A leucine exposed on one of the target's helices lay at the heart of the binding site, in a hydrophobic patch bordered by glutamines and acidic side chains. The target was a DUF4145 domain-containing protein from the Telluria group.

Target sequence: MGGMRPDLLPDQQWKLMLGSFIHEFSRLEAHVFILCARSIGTDDTRKLTFGKRLDRIKASLKQQSPANSEGMLGLLREARGLAEFRNGLLHNTAFHGMGGSAPQMEEMEARLQQLELLLDALALA

The starting design was a 63-residue minibinder: MSEEELEELLEELEEAAEENPGSNPFLFRILGAFLKFLLDRFSPREVRRKFRQIVQRFRSIVR

In silico complex, binder last:
């Protein structure tokens, strides 16, 4: 569920959307873990950060399927952008207690849509 | 995949992007990557079916 609650204050709306994003991002992390583990195994994958897992998946695709990897490489680029957005959110939230202003809400909605589409695509991988 | 089928899918992509004008700068890019991913892995019939399902779900969310 991710419906707007118009009765909520802007900060409450922001917290709801932030929670949704963090939850959905953890699903992205699970997909990326599985894809990386297919290439280098579960034990080695556990030793890597999310960004390094993306790097290993990219390297494996270029080695094994260079002609049929442009779509997936694009999806991995989107995953990296979402990770960078997440890192920025966590730093800003920790220092400022950011509220749910209209521009911040609009960007969060756009990132949730990006993330949901990415998850749909990776479910077919 | 025929040029007509690709054009049809691109029109659906453009329509999805236009329903969110200026509010989702990532939409065109990720839908394009998604379409390329489907074209890399599935037959044209399956690509059309899968991509339309995603666009329809996205339209219902955004609406």
């Amino acid at each position: 569920m991710g419906g707007m609650r118009p009765d909520l204050l802007p900060d409450q709306q922001w917290k709801l959307m932030l929670g949704s994003f963090i939850h959905e991002f953890s699903r992205l992390e699970a997909h990326v873990f599985i894809l990386c583990a297919r290439s280098i195994g579960t034990d080695d994958t556990r030793k890597l950060t999310f960004g390094k897992r993306l790097d290993r998946i990219k390297a494996s695709l270029k080695q094994q399927s260079p002609a049929n990897s442009e779509g997936m490489l694009g999806l991995l680029r989107e995953a990296r952008g979402l990770a960078e957005f997440r890192n920025g959110l966590l730093h800003n939230t920790a220092f400022h207690g950011m509220g749910g202003s209209a521009p911040q809400m609009e960007e969060m909605e756009a990132r949730l849509q990006q993330l949901e589409l990415l998850l749909d695509a990776l479910a077919l991988a | 995949m025929s040029e007509e089928e690709l054009e049809e899918l691109l029109e659906e992509l453009e329509e999805a992007a236009e329903e969110n004008p200026g509010s989702n700068p990532f939409l065109f890019r990720i839908l394009g990557a998604f379409l390329k991913f489907l074209l890399d892995r599935f037959s044209p019939r399956e690509v059309r079916r899968k991509f339309r399902q995603i666009v329809q779900r996205f339209r219902s969310i955004v609406r």

Every structure and binding outcome here is a prediction from modelling, not a measurement.

That leucine, L117, initially met I30 and L31 from the binder's second helix and F58 from its third. Around them, binder residues R29, K36 and R57 formed salt bridges with the target's E78, E70 and D120, respectively. Each mutant of the binder was made from, and compared with, the working design, meaning the best one so far.

The first mutant changed K to Q at position 36, in the second helix, and its predicted binding was greatly improved. The lysine's salt bridge with target E70 gave way to a glutamine lying against E70 and G71. Elsewhere, binder L27 reached target Q113 and L117, and binder K50 hydrogen-bonded to the backbone of target L124, although F34 and F37 of the binder lost some packing. An exposed salt bridge competes with water, so this one may have been worth less than the adjusted fit. This mutant became the working design.

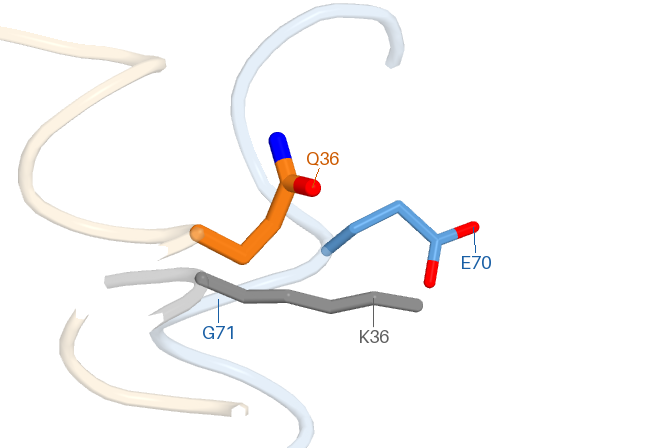
K to Q at position 36 beside target E70 and G71, with the old side chain gray, the new one orange and target residues blue. Only one of the repeated predictions is pictured each time, with dashes for its possible hydrogen bonds; the description keeps to bonds found in a majority of the models.

Next came L to I at position 27, F to Y at position 34 and F to Y at position 42. Together they diminished predicted binding. I27 kept the leucine's partners, and loop residue 42 still only grazed target A125. Y34, however, held target A121 while losing L124 and A125. Its hydroxyl may have been unwelcome among these nonpolar side chains, though it was not tested alone.

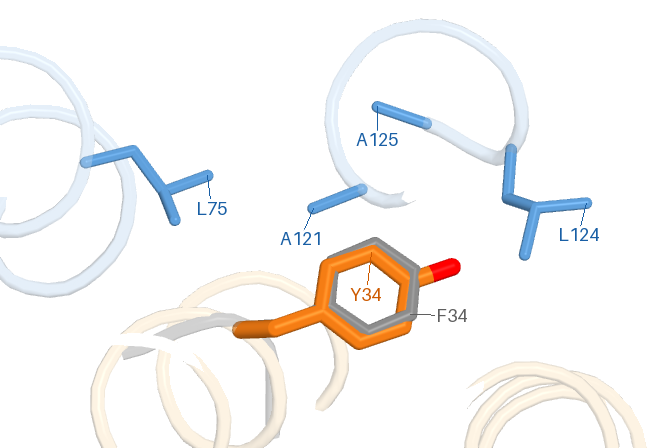
F to Y at position 34, with target L75, A121, L124 and A125.

The mutant with N to G at position 24 was expected to bind worse. This loop asparagine had rested on target A110 and hydrogen-bonded to Q113, whereas glycine made no lasting contact. The binder's neighboring S23 took over both partners, but its D40 and K50 lost their hydrogen bonds to the target backbone. A more flexible loop may have positioned the binder less well.

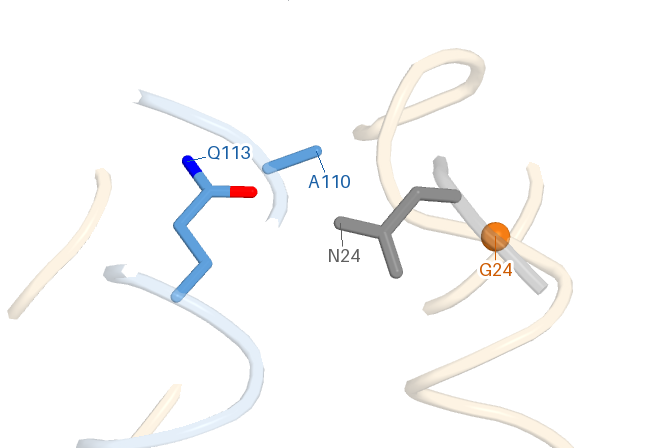
N to G at position 24, with target A110 and Q113.

For K to Y at position 50, in the third helix, the predicted binding outlook was negative. Tyrosine leaned on target L124 but did not reproduce the lysine's hydrogen bond to its backbone, and binder L27 slipped off target Q113 and L117. Carbonyls at the end of a helix often lack partners, which may explain why an amino group suited this spot.

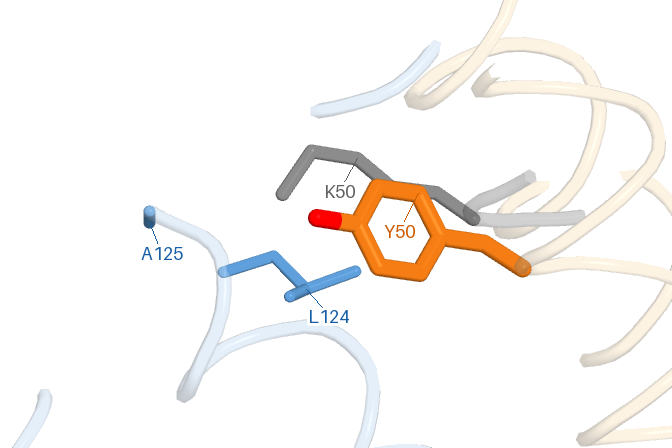
K to Y at position 50, with target L124 and A125.

Another mutant combined L to K at position 31, F to W at position 34 and F to L at position 58. Its modelled binding was severely impaired, and it could not be placed reliably on the target. L31 and, more lightly, F58 had touched target L117, while F34 had covered A121, L124 and A125. A charge beside L117 or an oversized ring could have disrupted the patch, but the causes could not be separated.

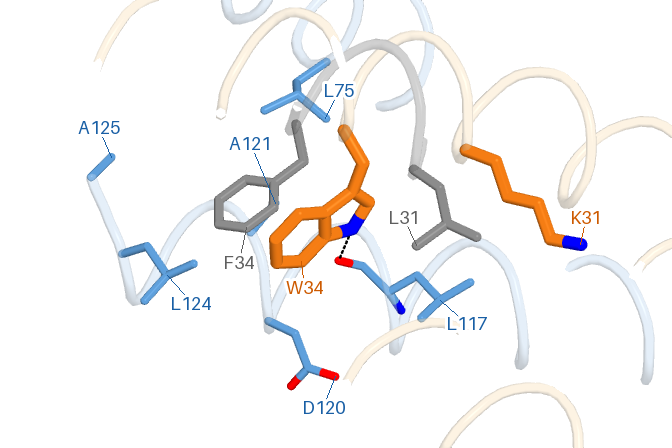
F to W at position 34 and L to K at position 31, with target L75, L117, D120, A121, L124 and A125.

A to S at position 33 was examined next, and it sharply diminished predicted binding. Serine sat against target G74 and L75 just as alanine had, but binder L27 lost its packing and binder K50 its hydrogen bond. The local contacts did little to explain so large a drop. One possibility is that a hydroxyl held close to the helix shed water without finding a new partner.

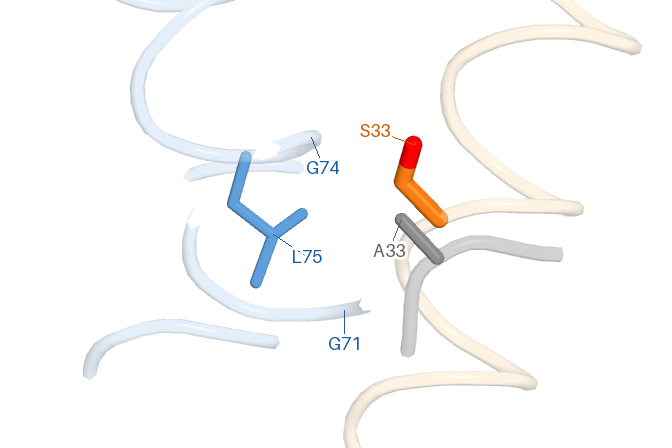
A to S at position 33, with target G71, G74 and L75.

With Q to S at position 36, I to S at position 61 and V to H at position 62, the binder was predicted to bind far worse. S36 hydrogen-bonded to the backbone of target G71, and H62 to target Q113. Yet S61 abandoned the surface that isoleucine had covered across Q113, E116 and L117, and binder L27 and K50 lost their holds. The new hydrogen bonds apparently could not repay those losses.

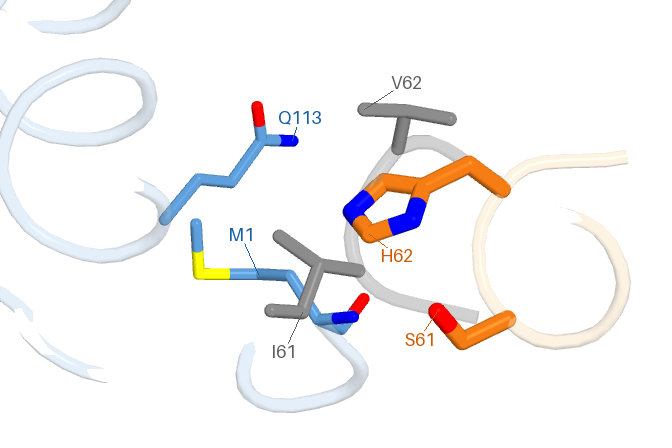
I to S at position 61 and V to H at position 62, with target M1 and Q113 and the old binder laid onto the new pose.

For R to N at position 41, at the end of the second helix, the predicted binding outlook was positive. Arginine had only brushed the target's L61 and N68, and asparagine kept just a faint contact with N68. These contacts did not explain the gain, although a long, charged side chain with no firm partner may have been a liability. The substitution joined Q36 in the working design.

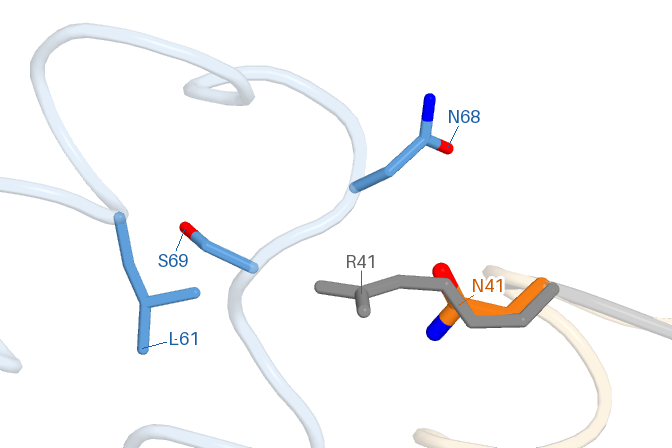
R to N at position 41, with target L61, N68 and S69.

In terms of predicted binding, the mutant with F to A at position 58 was impaired. The ring had only skimmed target L117, and alanine actually settled against that residue, so lost contact was not the explanation. The phenylalanine may instead have helped support the binder's third helix against the second.

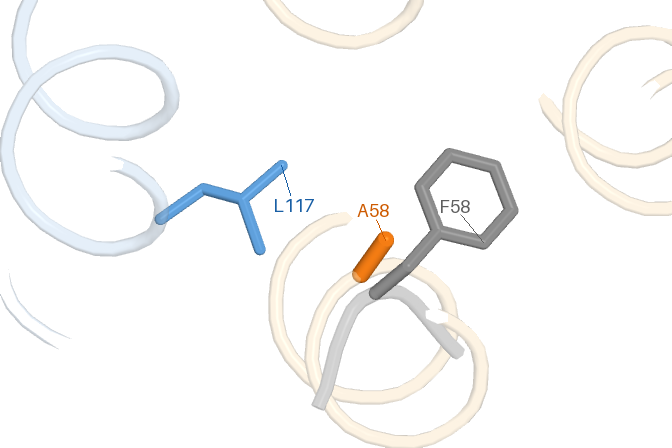
F to A at position 58, with target L117.

Then A to H at position 33 was examined, and it left predicted binding essentially unaffected. Histidine retained target G74 and L75 and extended to E78, while binder F34 lost a contact it had by then made with L75. Since this larger side chain was tolerated, serine's poor showing was unlikely to be a matter of size.

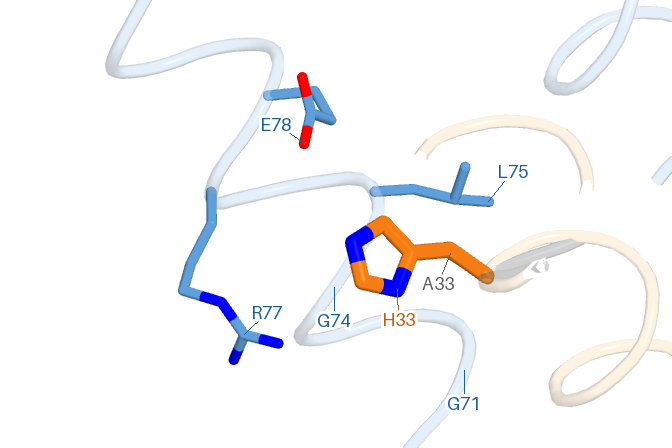
A to H at position 33, with target G71, G74, L75, R77 and E78.

A mutant carrying N to T at position 24, D to Q at position 40 and F to R at position 58 was expected to bind worse. T24 let go of target A110 and Q113, and Q40 stayed on N68 without the hydrogen bond to the G71 backbone. R58 lay along target L117 and formed a salt bridge with D120. That added charge pair seemingly did not offset the other changes, which included the loss of binder L27's packing.

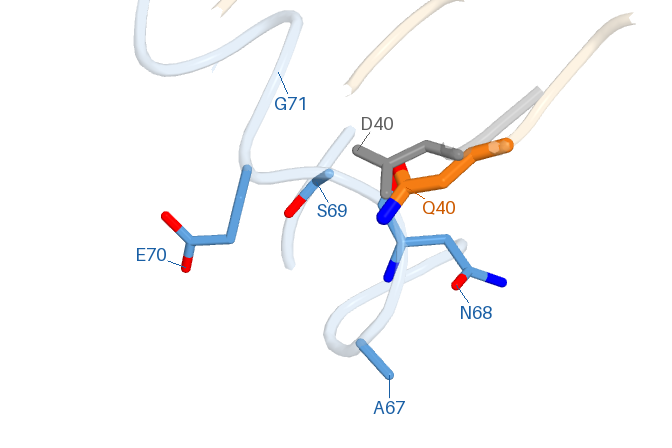
D to Q at position 40, with target residues A67 through G71.

For A to S at position 33, F to L at position 34 and R to E at position 57, the computed binding outlook was strongly negative. L34 reached target A121 but no longer L75 or L124. E57 lost the salt bridge to target D120, whose charge it now shared. Both changes were plausibly harmful, but S33, still against G74 and L75, had already caused a large drop alone.

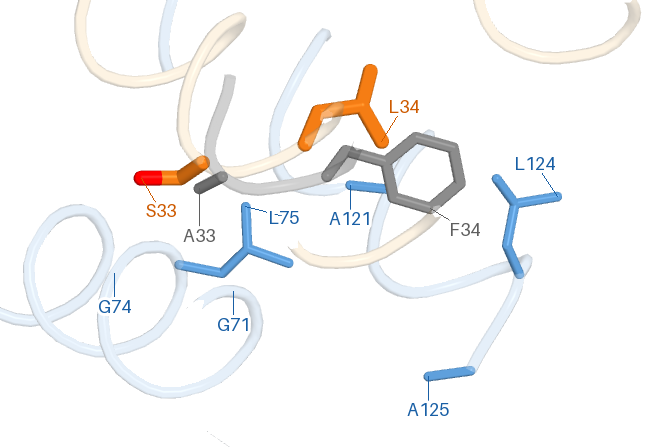
F to L at position 34 and A to S at position 33, with target G71, G74, L75, A121, L124 and A125.

After F to I at position 37, N to D at position 41 and F to M at position 42, modelled binding was greatly impaired. I37 kept target G71, M72 and A125 and even added L75, while D41 and M42 lost their predecessors' slight contacts. Binder D40 also lost its hydrogen bond, and binder I54 left target D120. No single loss clearly accounted for the result, though extra negative charge near an acidic target surface may have contributed.

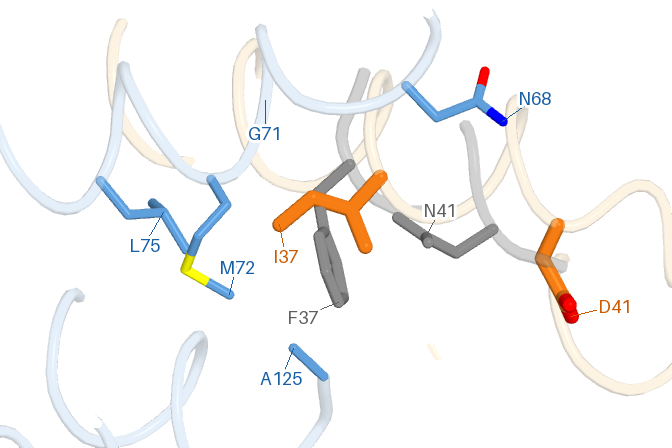
F to I at position 37 and N to D at position 41, with target N68, G71, M72, L75 and A125.

The next substitution was S to N at position 2, and predicted binding was about the same. Neither residue engaged the target from this loop at the binder's amino terminus, which presumably made the exchange harmless.

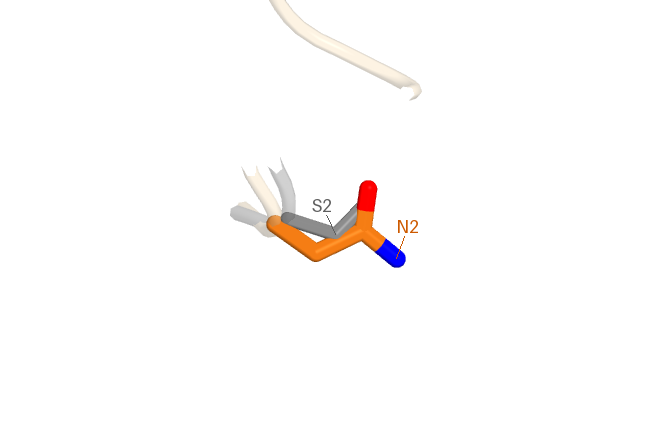
S to N at position 2, with no target residue close enough to be drawn.

The mutant with D to K at position 40 was predicted to bind about equally well. From the second helix, lysine still rested against target N68 but dropped the hydrogen bond to the G71 backbone. Tolerance of a charge reversal suggested that neither that bond nor the negative charge was essential.

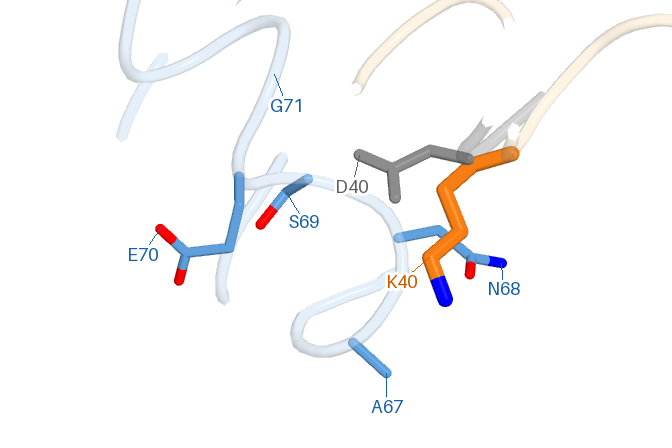
D to K at position 40, with target residues A67 through G71.

For R to Y at position 29, L to T at position 31 and V to R at position 62, the predicted binding outlook was very poor. No dependable bound arrangement emerged. The substitutions removed the arginine that had paired with target E78 and put a small polar residue where leucine had met L117. Either seemed a likelier cause than replacing V62, which had scarcely reached target Q113, but none was isolated.

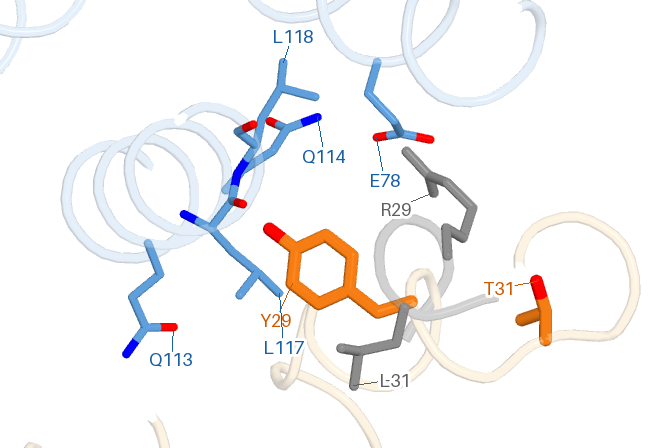
R to Y at position 29 and L to T at position 31, laid onto the earlier design's pose, with target E78, Q113, Q114, L117 and L118.

With F to W at position 37, computed binding was about unchanged. The larger ring covered the same target residues, G71, M72 and A125. Binder N41 gained a hydrogen bond to the backbone of target N68, while binder D40 lost its bond to G71 and Q36 moved off E70. These small trades may have cancelled out.

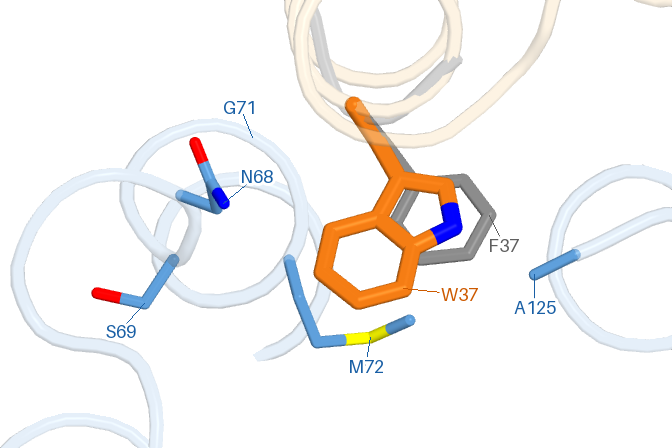
F to W at position 37, with target N68, S69, G71, M72 and A125.

F to S at position 26, L to M at position 31 and I to L at position 54 were examined together, and they enhanced predicted binding. S26 kept target Q114 but gave up the ring's contacts with A110 and R111. M31 still met target L117, and L54 covered L117, D120, A121 and L124 as isoleucine had. The reshaped hydrophobic side chains may have fitted more comfortably, or serine may have suited the polar rim, but the contacts did not settle which. All three were kept.

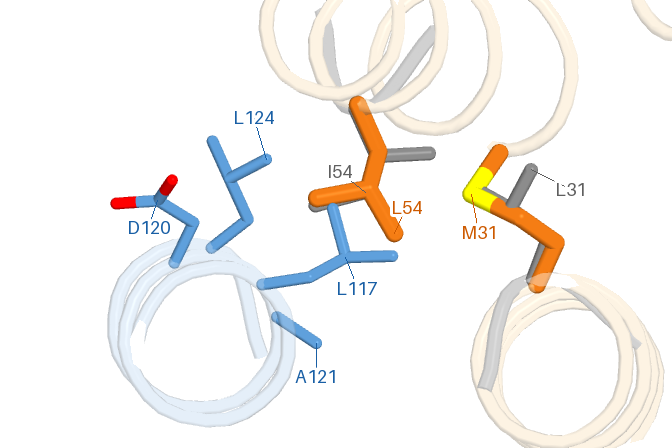
I to L at position 54 and L to M at position 31, with target L117, D120, A121 and L124.

That mutant was the best design overall, with a confidently modelled interface and far better predicted binding than the start. It carried the new residues S26, M31, Q36, N41 and L54.

Final sequence: MSEEELEELLEELEEAAEENPGSNPSLFRIMGAFLQFLLDNFSPREVRRKFRQLVQRFRSIVR

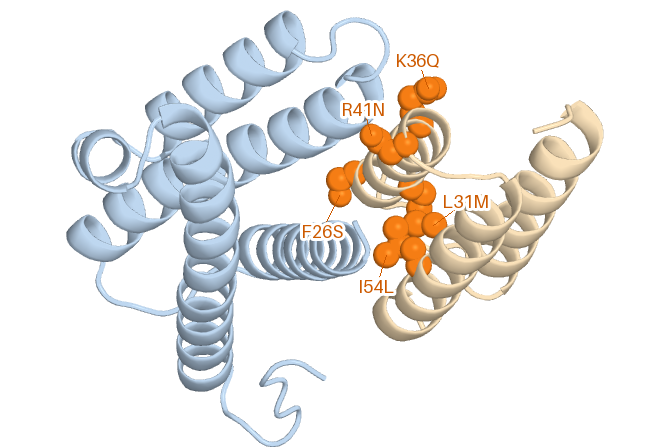
The whole final complex, with the target pale blue, the binder pale orange and side chains that differ from the start as orange spheres.

For this target, the predictions favored a broad hydrophobic face, with binder L27, I30, M31, L54, F58 and I61 gathered around target L117. They favored phenylalanine at position 34 against target A121 and L124, although its replacements were tried only in combinations. Position 37 accepted phenylalanine or tryptophan, and position 33 alanine or histidine. At the rim, they preferred neutral amides to the original positive residues at positions 36 and 41, and supported keeping the hydrogen-bonding N24 and K50. Binder R29 and R57 remained paired with target E78 and D120, while positions 2 and 40 tolerated change.

The predictions argued most directly against serine at position 33, glycine at 24, tyrosine at 50 and alanine at 58. Less certainly, since the evidence came from combined substitutions, they disfavored removing those arginine salt bridges or replacing the hydrophobic cover over target L117 with polar or charged side chains.